Side-chain swaps in a minibinder for a TetR/AcrR family transcriptional regulator

The target is a TetR/AcrR family transcriptional regulator from Sphingomonadaceae.

Target sequence: MLVEKGLAASTIDCIAMRAGVAKGTFYHYFHDRAAMLEALRKRYSQHFADSVQAEMNVCDADDWQAQLDGWIAAVVREYGVSYALHDVIFHDPSVCHRNAMSEEAIVQNLAALLERGKSAGTWEIEDPLETAVCMFHGLHGLVDEAIVSGADPVRVAPRLSRLFANMLRAP

Starting binder sequence: SMSKAEEIEVGLQLLSLIKEVYEEMLAEKEAELAKDPDDEEVKEKVEIFKAMIPVADEEIAELEELRQ

Here is the predicted structure of the unmutated complex.
């Protein structure tokens, strides 16, 4: 059972057992357990995105580059302190789930910024949503590499700012 | 590999999110029950979520003691 289940699913099962709910009664249909895991992912993502948006909001509304640098710095910081929780929620082997990253709140937040910068003529972008998906995965990978090597993940933020500036073909 | 302190902190974060989800799902099922009060399946789900929320609080309290 532990080999086939992640911590999030095991914690949900433990609570149900302690509450006197027979496991079969509560999880007799696959949908309710999967719905709970999906809701956990959504709630985590929303908390994450709200924290990042709050940091971007202190920048001038028309300073697209400052907002992008703010987004990068905030995402790197927030993931750096919560990656263990992220792993527990998103890497549950008992549920085979592929997320459409384009639907994640933090990716939508970046896509909206990219769309506004594109509309303003600051950036040349064919598809803001696809670009945001790529940027988030690139950021995620670089931060993971820093964590694994024992480096401070906050230090990757300036490198990401340079990489993303090149990607956006800033004038 | 997490330290014991990191495991406790991750557990507290996880339980807090699980409790939020239970509270949200309870509210959704209570609204469904208000629209169809004779729906026995929805009644059962309401009672299940009502029973689980206090248990989540107990587990949070247990981890808080360990963190001390």
């Amino acid at each position: 059972m532990l080999v086939e289940k992640g911590l999030a699913a095991s914690t949900i099962d433990c609570i149900a057992m302690r509450a006197g709910v027979a496991k079969g009664t509560f999880y007799h249909y696959f949908h309710d357990r999967a719905a709970m895991l999906e809701a956990l992912r959504k709630r985590y993502s929303q908390h994450f995105a709200d924290s990042v948006q709050a940091e971007m909001n202190v920048c001038d509304a028309d300073d697209w580059q400052a907002q992008l640098d703010g987004w990068i710095a905030a995402v790197v910081r927030e993931y750096g302190v919560s990656y263990a929780l992220h792993d527990v929620i998103f890497h549950d082997p008992s549920v085979c789930h592929r997320n459409a990253m384009s639907e994640e709140a933090i990716v939508q937040n970046l896509a909206a910024l990219l769309e506004r910068g594109k509309s303003a003529g600051t950036w040349e972008i064919e598809d803001p949503l696809e670009t945001a998906v790529c940027m988030f995965h690139g950021l995620h990978g670089l931060v993971d590499e820093a964590i694994v090597s024992g480096a401070d993940p906050v230090r990757v933020a300036p490198r990401l700012s340079r990489l993303f500036a090149n990607m956006l073909r800033a004038p | 590999s997490m330290s014991k302190a990191e495991e406790i902190e991750v557990g507290l974060q996880l339980l807090s999110l699980i409790k939020e989800v239970y509270e949200e799902m309870l509210a959704e099922k209570e609204a469904e029950l208000a629209k169809d009060p004779d729906d026995e399946e929805v009644k059962e789900k309401v009672e299940i979520f009502k029973a689980m929320i206090p248990v989540a609080d107990e587990e949070i309290a247990e981890l808080e003691e360990l963190r001390q």

Every structure and every change in binding described here is a computer's prediction, not an experimental observation.

The starting binder is our first reference. On its second helix, E58 forms a salt bridge with the target's R18. What happens if we swap E to D at position 58?

Prediction: Binding is expected to stay about the same, and the reference stands. The shorter aspartate keeps the charge but hardly reaches R18. The binder's E59 and E62 also pair with that arginine, which may make this bridge dispensable.

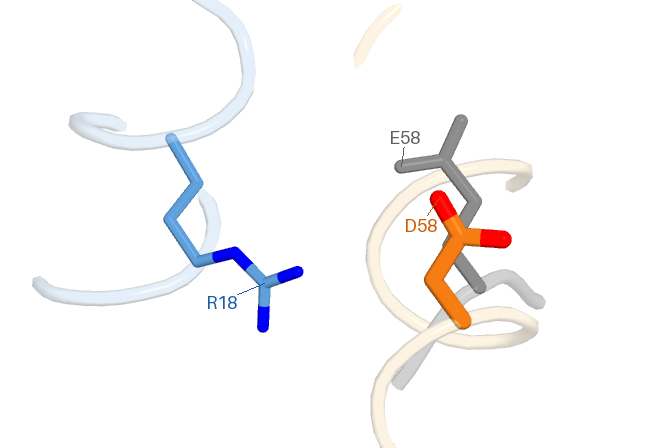
E to D at position 58 beside target R18, with the old side chain gray, the new one orange and the target blue. These views use one predicted model apiece and draw its polar contacts as dashes; some don't hold up in repeat predictions, and the text doesn't count them.

On the first helix, the binder's L17 rests against target L40, R43 and Y44. How does a mutant with L to E at position 17 fare?

Prediction: The swap is predicted to destabilize the complex and is dropped. E17 keeps L40 and forms a salt bridge with R43, but loses Y44. Among other changes, binder E20 loses its hydrogen bond to target H47. A new charge pair probably cannot repay the cost of placing a carboxylate in a largely nonpolar site.

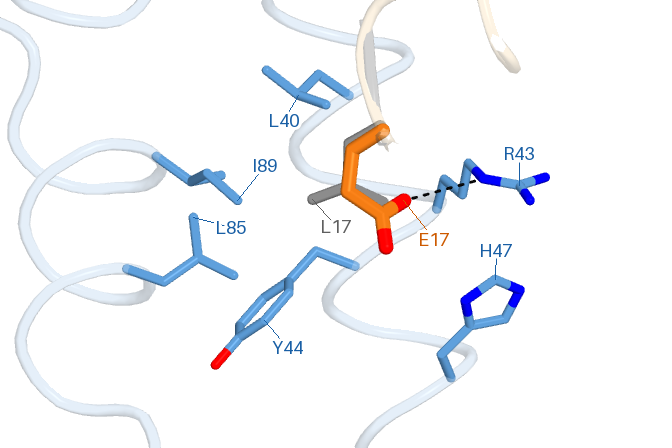
L to E at position 17, with target L40, R43, Y44 and H47.

The binder's M25 lies against target M36. What follows from M to L at position 25?

Prediction: The predicted effect is neutral, so methionine stays. The shorter, branched leucine finds no lasting contact with the target, which suggests that the methionine's contact contributes little.

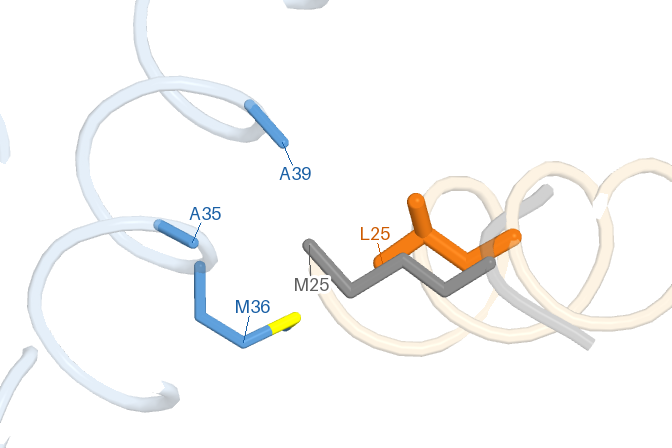
M to L at position 25, with target A35, M36 and A39.

Back on the second helix, binder I48 touches the target's V21 and F26. What would you expect from I to Q at position 48?

Prediction: Predicted affinity hardly moves, and the reference is unchanged. Glutamine makes no consistent contact, and the first helix loses a little packing too. The hydrophobic contacts of I48 appear to be optional.

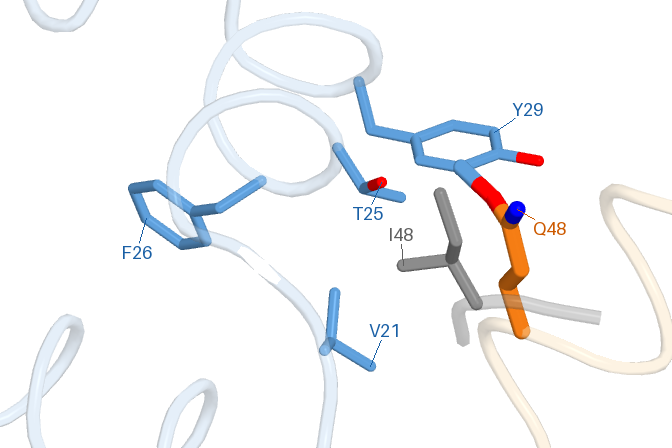
I to Q at position 48, with target V21, T25, F26 and Y29.

Binder L14 sits among target L7, A8, T11 and L85, while binder E59 and E62 pair with target R18. What if we combine L to K at position 14, E to D at position 59 and E to Q at position 62?

Prediction: Predicted affinity falls sharply, and the mutant is set aside. It cannot be placed reliably on the target, so there are no new contacts to read. A charge in a nonpolar patch and weaker pairing with R18 are both plausible causes, but they cannot be separated.

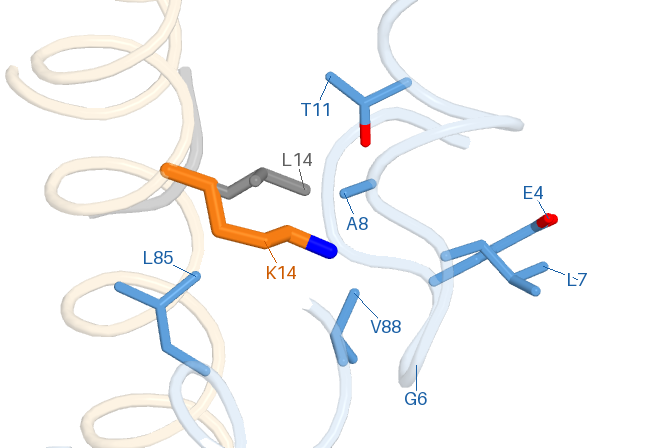
L to K at position 14, with target L7, A8, T11 and L85.

Consider binder I48 again, still against target V21 and F26. What does S in its place do, that is, I to S at position 48?

Prediction: This swap is predicted to boost binding, and the mutant becomes the reference. Serine keeps the contact with target V21, while neither it nor binder M52 now touches F26. The contacts do not explain the gain. Perhaps a small side chain that still reaches the target lets the helix settle more comfortably.

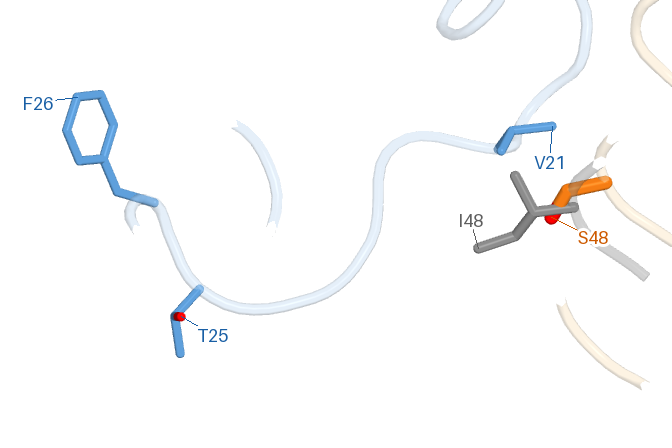
I to S at position 48, with target V21, T25 and F26.

In this reference, the binder's K45 makes a salt bridge with target D32. How does the complex respond to K to Y at position 45?

Prediction: Modelled binding is essentially unchanged, and lysine is retained. The tyrosine gives up the bridge and only grazes target H28 and Y29, while binder E20 gains contact with target H47. The bridge to D32 seems to matter little, as is common for charge pairs exposed to water.

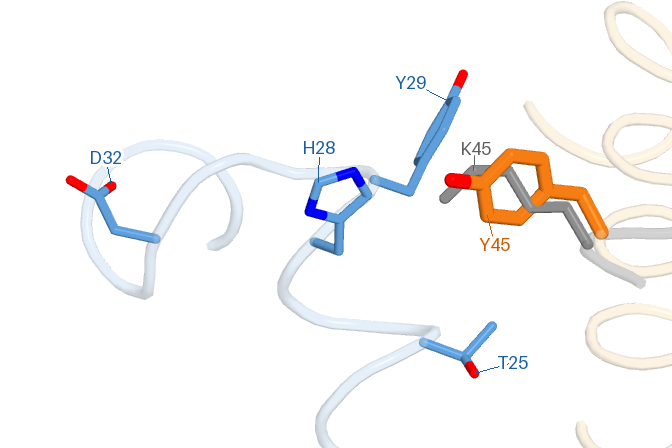
K to Y at position 45, with target H28, Y29 and D32.

The binder's M52 lies across target I15, A16 and V21. Where does M to S at position 52 take us?

Prediction: The predicted effect is negative, so M52 stays. Serine merely brushes target A19 and G20, and the binder shifts its position. Some contacts appear on the first helix, but binder L14 loses target A8 and T11, and binder I18 loses T11. The long nonpolar methionine probably anchors the second helix and helps keep the first in register.

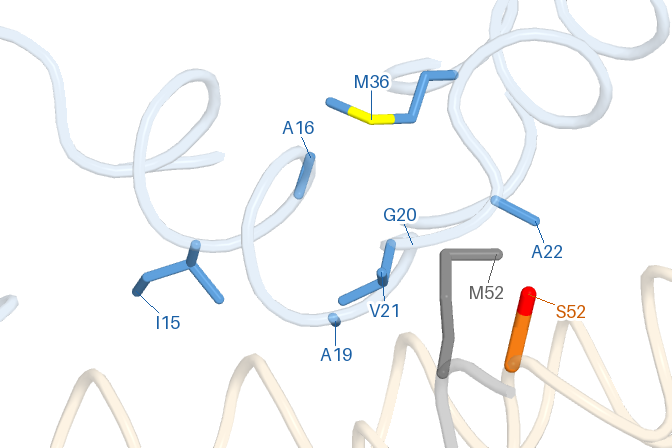
M to S at position 52, with target I15, A16, A19, G20 and V21.

Binder Q13 leans on target L85. What is your guess for Q to I at position 13?

Prediction: The swap is predicted to diminish binding greatly and is not kept. Isoleucine touches target Y44 as well as L85, and some contacts form elsewhere. However, binder L14 loses target T11 and L85, and binder L17 loses target L40. A side chain branched close to the backbone may disturb its neighbors' packing, at a cost beyond anything it adds.

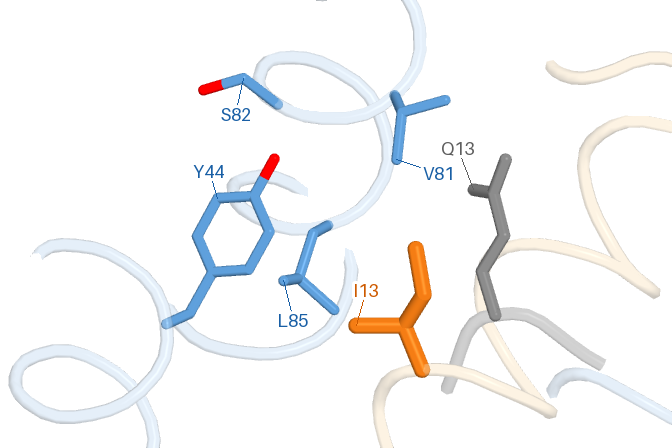
Q to I at position 13, with target Y44, V81, S82 and L85.

On the second helix, binder A51 skims target A19, binder M52 covers target I15, A16 and V21, and binder E59 pairs with target R18. What comes of A to M at position 51, M to W at position 52 and E to L at position 59?

Prediction: Together they are predicted to destabilize the complex severely, and the reference holds. No trustworthy bound arrangement emerges. Added bulk at adjacent positions may crowd the target while leucine removes a charge partner for R18, but no single swap can be blamed.

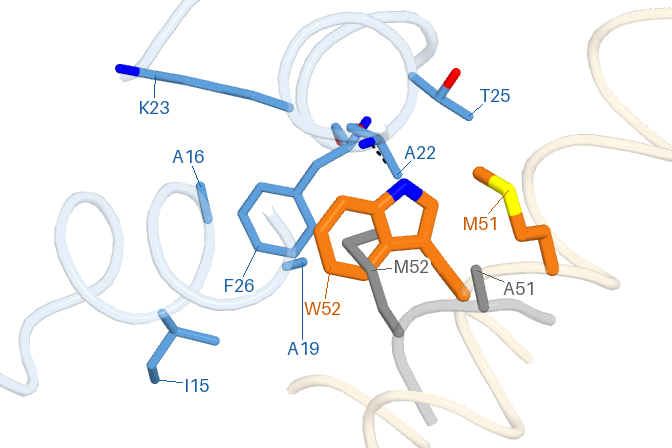
M to W at position 52 and A to M at position 51, with target I15, A16, A19 and F26.

The binder's S48 touches target V21. What about S to G at position 48?

Prediction: Predicted affinity holds roughly level, and serine remains. Glycine has no side chain and makes no stable contact, so touching V21 is unlikely to be the source of serine's advantage. Taking isoleucine, glutamine, serine and glycine together, small size looks like the useful property.

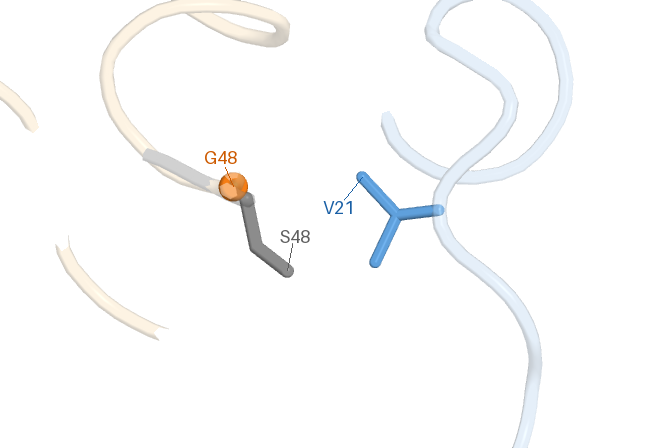
S to G at position 48, with target V21.

On the first helix, binder Y22 contacts target I15 and M36. Which way, if any, does Y to L at position 22 move things?

Prediction: Predicted affinity rises, and this mutant, which also carries S48, is the new reference. Leucine keeps M36 and lets go of I15, so the contacts alone do not account for the result. It may fit more easily than the bulky ring with its polar hydroxyl, and leucine generally favors a helix.

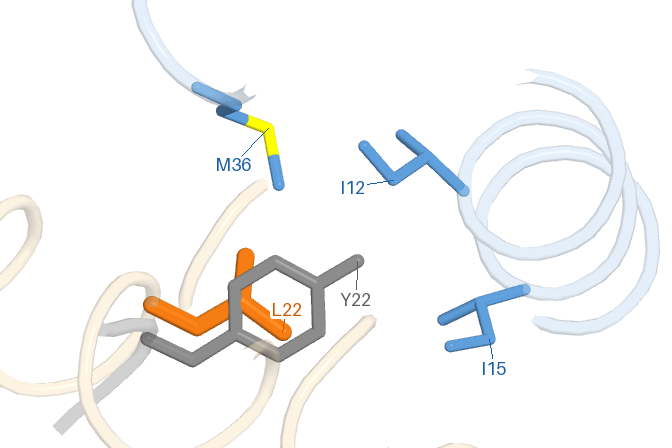
Y to L at position 22, with target I12, I15 and M36.

Binder V10 now only just reaches target A84, L85 and V88. Binder L15 touches target T11, and binder M25 touches target M36. What happens with V to L at position 10, L to N at position 15 and M to F at position 25?

Prediction: The combination is predicted to stabilize the complex, and all three swaps enter the reference. L10 nestles among target L7, A84, L85 and V88, F25 spreads over target A35, M36 and A39, and N15 has only glancing contact with target T11 and I15. Binder Q13 also gains a hydrogen bond to the backbone of target V81. Fuller nonpolar packing at both ends of this stretch of helix is a likely reason, although the share of each swap is unknown.

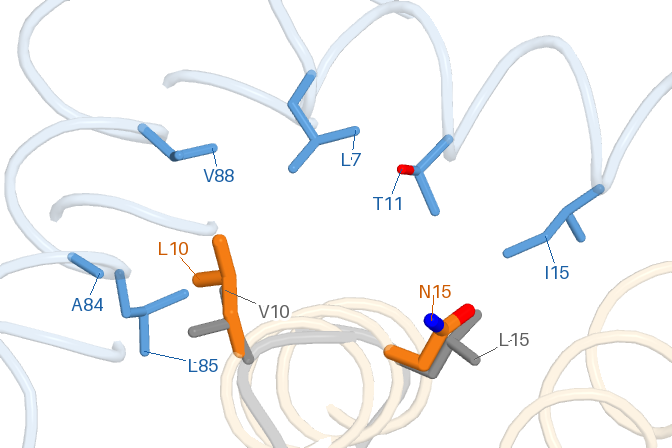
V to L at position 10 and L to N at position 15, with target L7, T11, I15, A84, L85 and V88.

Binder L14 is still surrounded by target L7, A8, T11 and L85. How does L to Y at position 14 compare?

Prediction: The swap is predicted to diminish binding, so leucine stays. Tyrosine hydrogen bonds to the backbone of A8, keeps T11 and L85, and trades L7 for target V88. Meanwhile binder Q13 loses L85 and binder I18 loses target I12. The ring may be too large to fit without displacing its neighbors, and the hydrogen bond apparently does not compensate.

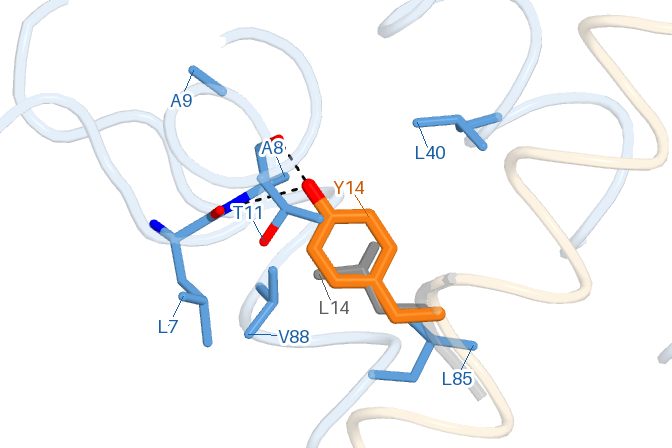
L to Y at position 14, with target L7, A8, T11, L85 and V88.

With L14 in that same site, binder E24 forms a salt bridge with target R43, and binder F25 covers target A35, M36 and A39. What do you expect from L to R at position 14, E to Q at position 24 and F to H at position 25?

Prediction: Predicted affinity falls, and none of the swaps is adopted. R14 touches target L7 and hydrogen bonds to T11, but loses A8 and L85. Q24 scarcely meets R43, and H25 scarcely meets A39. Reduced nonpolar packing and the missing salt bridge could each contribute.

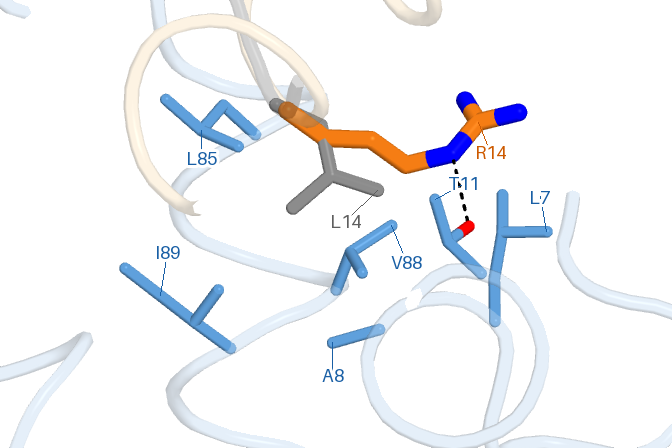
L to R at position 14, with target L7, A8, T11 and L85.

Again binder L14 meets target L7, A8, T11 and L85. Binder L17 meets target L40, R43 and Y44, and binder K45 pairs with target D32. What results from L to F at position 14, L to F at position 17 and K to A at position 45?

Prediction: The predicted effect is strongly negative, and the reference stands. Both rings keep the leucines' partners, with F14 adding target V88 and F17 adding target I89. A45 leaves D32 and contacts target Y29, with a backbone hydrogen bond. Despite these and other new contacts, binder E20 loses its packing and salt bridge with R43, and binder I18 loses T11. The rings may wedge the first helix out of its preferred seat, though the three swaps cannot be disentangled.

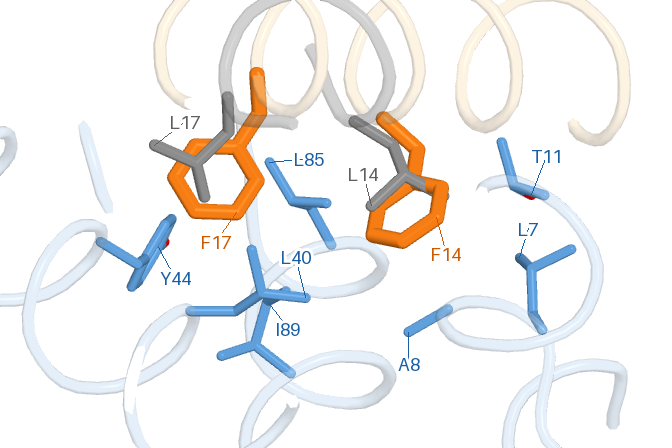
L to F at positions 14 and 17, with target L7, A8, T11, L40, Y44, L85 and I89.

Binder L10 lies against target L7, A84, L85 and V88, next to the site of L14. Binder E20 forms a salt bridge with target R43 and a hydrogen bond with target H47. How does a mutant with L to A at position 10, L to K at position 14 and E to K at position 20 fare?

Prediction: Predicted affinity falls steeply, and the mutant is discarded. Its placement on the target is too uncertain to yield contacts. Presumably alanine leaves a gap, K14 brings charge into a nonpolar site, and K20 repels R43, but their separate effects are unknown.

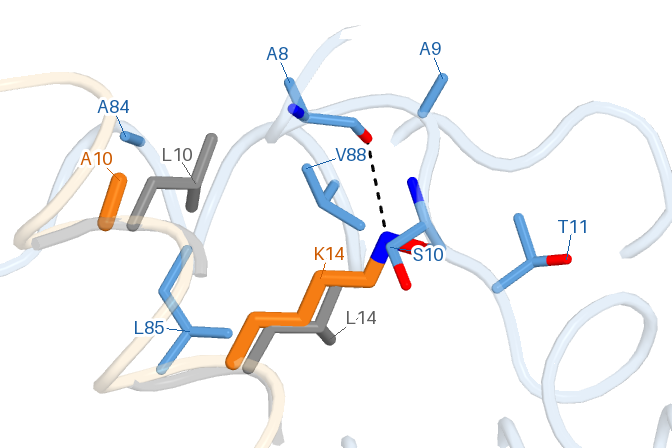
L to K at position 14 and L to A at position 10, with target A8, T11, A84, L85 and V88.

The best design overall carries V to L at position 10, L to N at position 15, Y to L at position 22, M to F at position 25 and I to S at position 48. It is predicted to bind far better than the starting binder, and its interface is modelled with confidence.

Final binder sequence: SMSKAEEIELGLQLNSLIKEVLEEFLAEKEAELAKDPDDEEVKEKVESFKAMIPVADEEIAELEELRQ

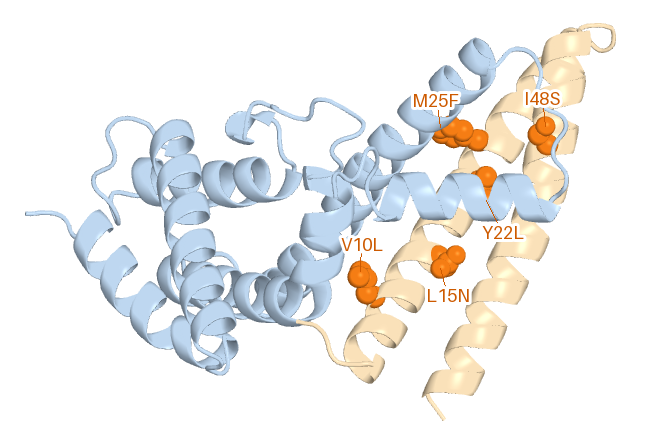
The whole final complex, with the target pale blue, the binder pale orange and the side chains that differ from the start as orange spheres.

So what does this target want from a binder? The predictions favor a nonpolar stripe along the binder's first helix, made of L10, L14, L17, I18, V21, L22 and F25. Leucine is preferred at 14 and 17, where every mutant with a charged or aromatic replacement does worse, though often alongside other swaps. Leucine also beats tyrosine at 22. The larger L10 and F25 are favored as a set with N15. Beside the stripe, the predictions favor glutamine over isoleucine at 13, and keep the binder's acidic E20 and E24 facing target R43.

On the second helix, they favor a small residue at 48 and methionine at 52, against target I15, A16 and V21. Binder E58, E59 and E62 supply negative charge around target R18. Shortening E58 alone is tolerated, as is replacing binder K45 with tyrosine.

The predictions argue against charge or extra bulk at the center of the stripe, against shrinking M52 to serine, and against swaps that gain contacts of their own while unseating their neighbors.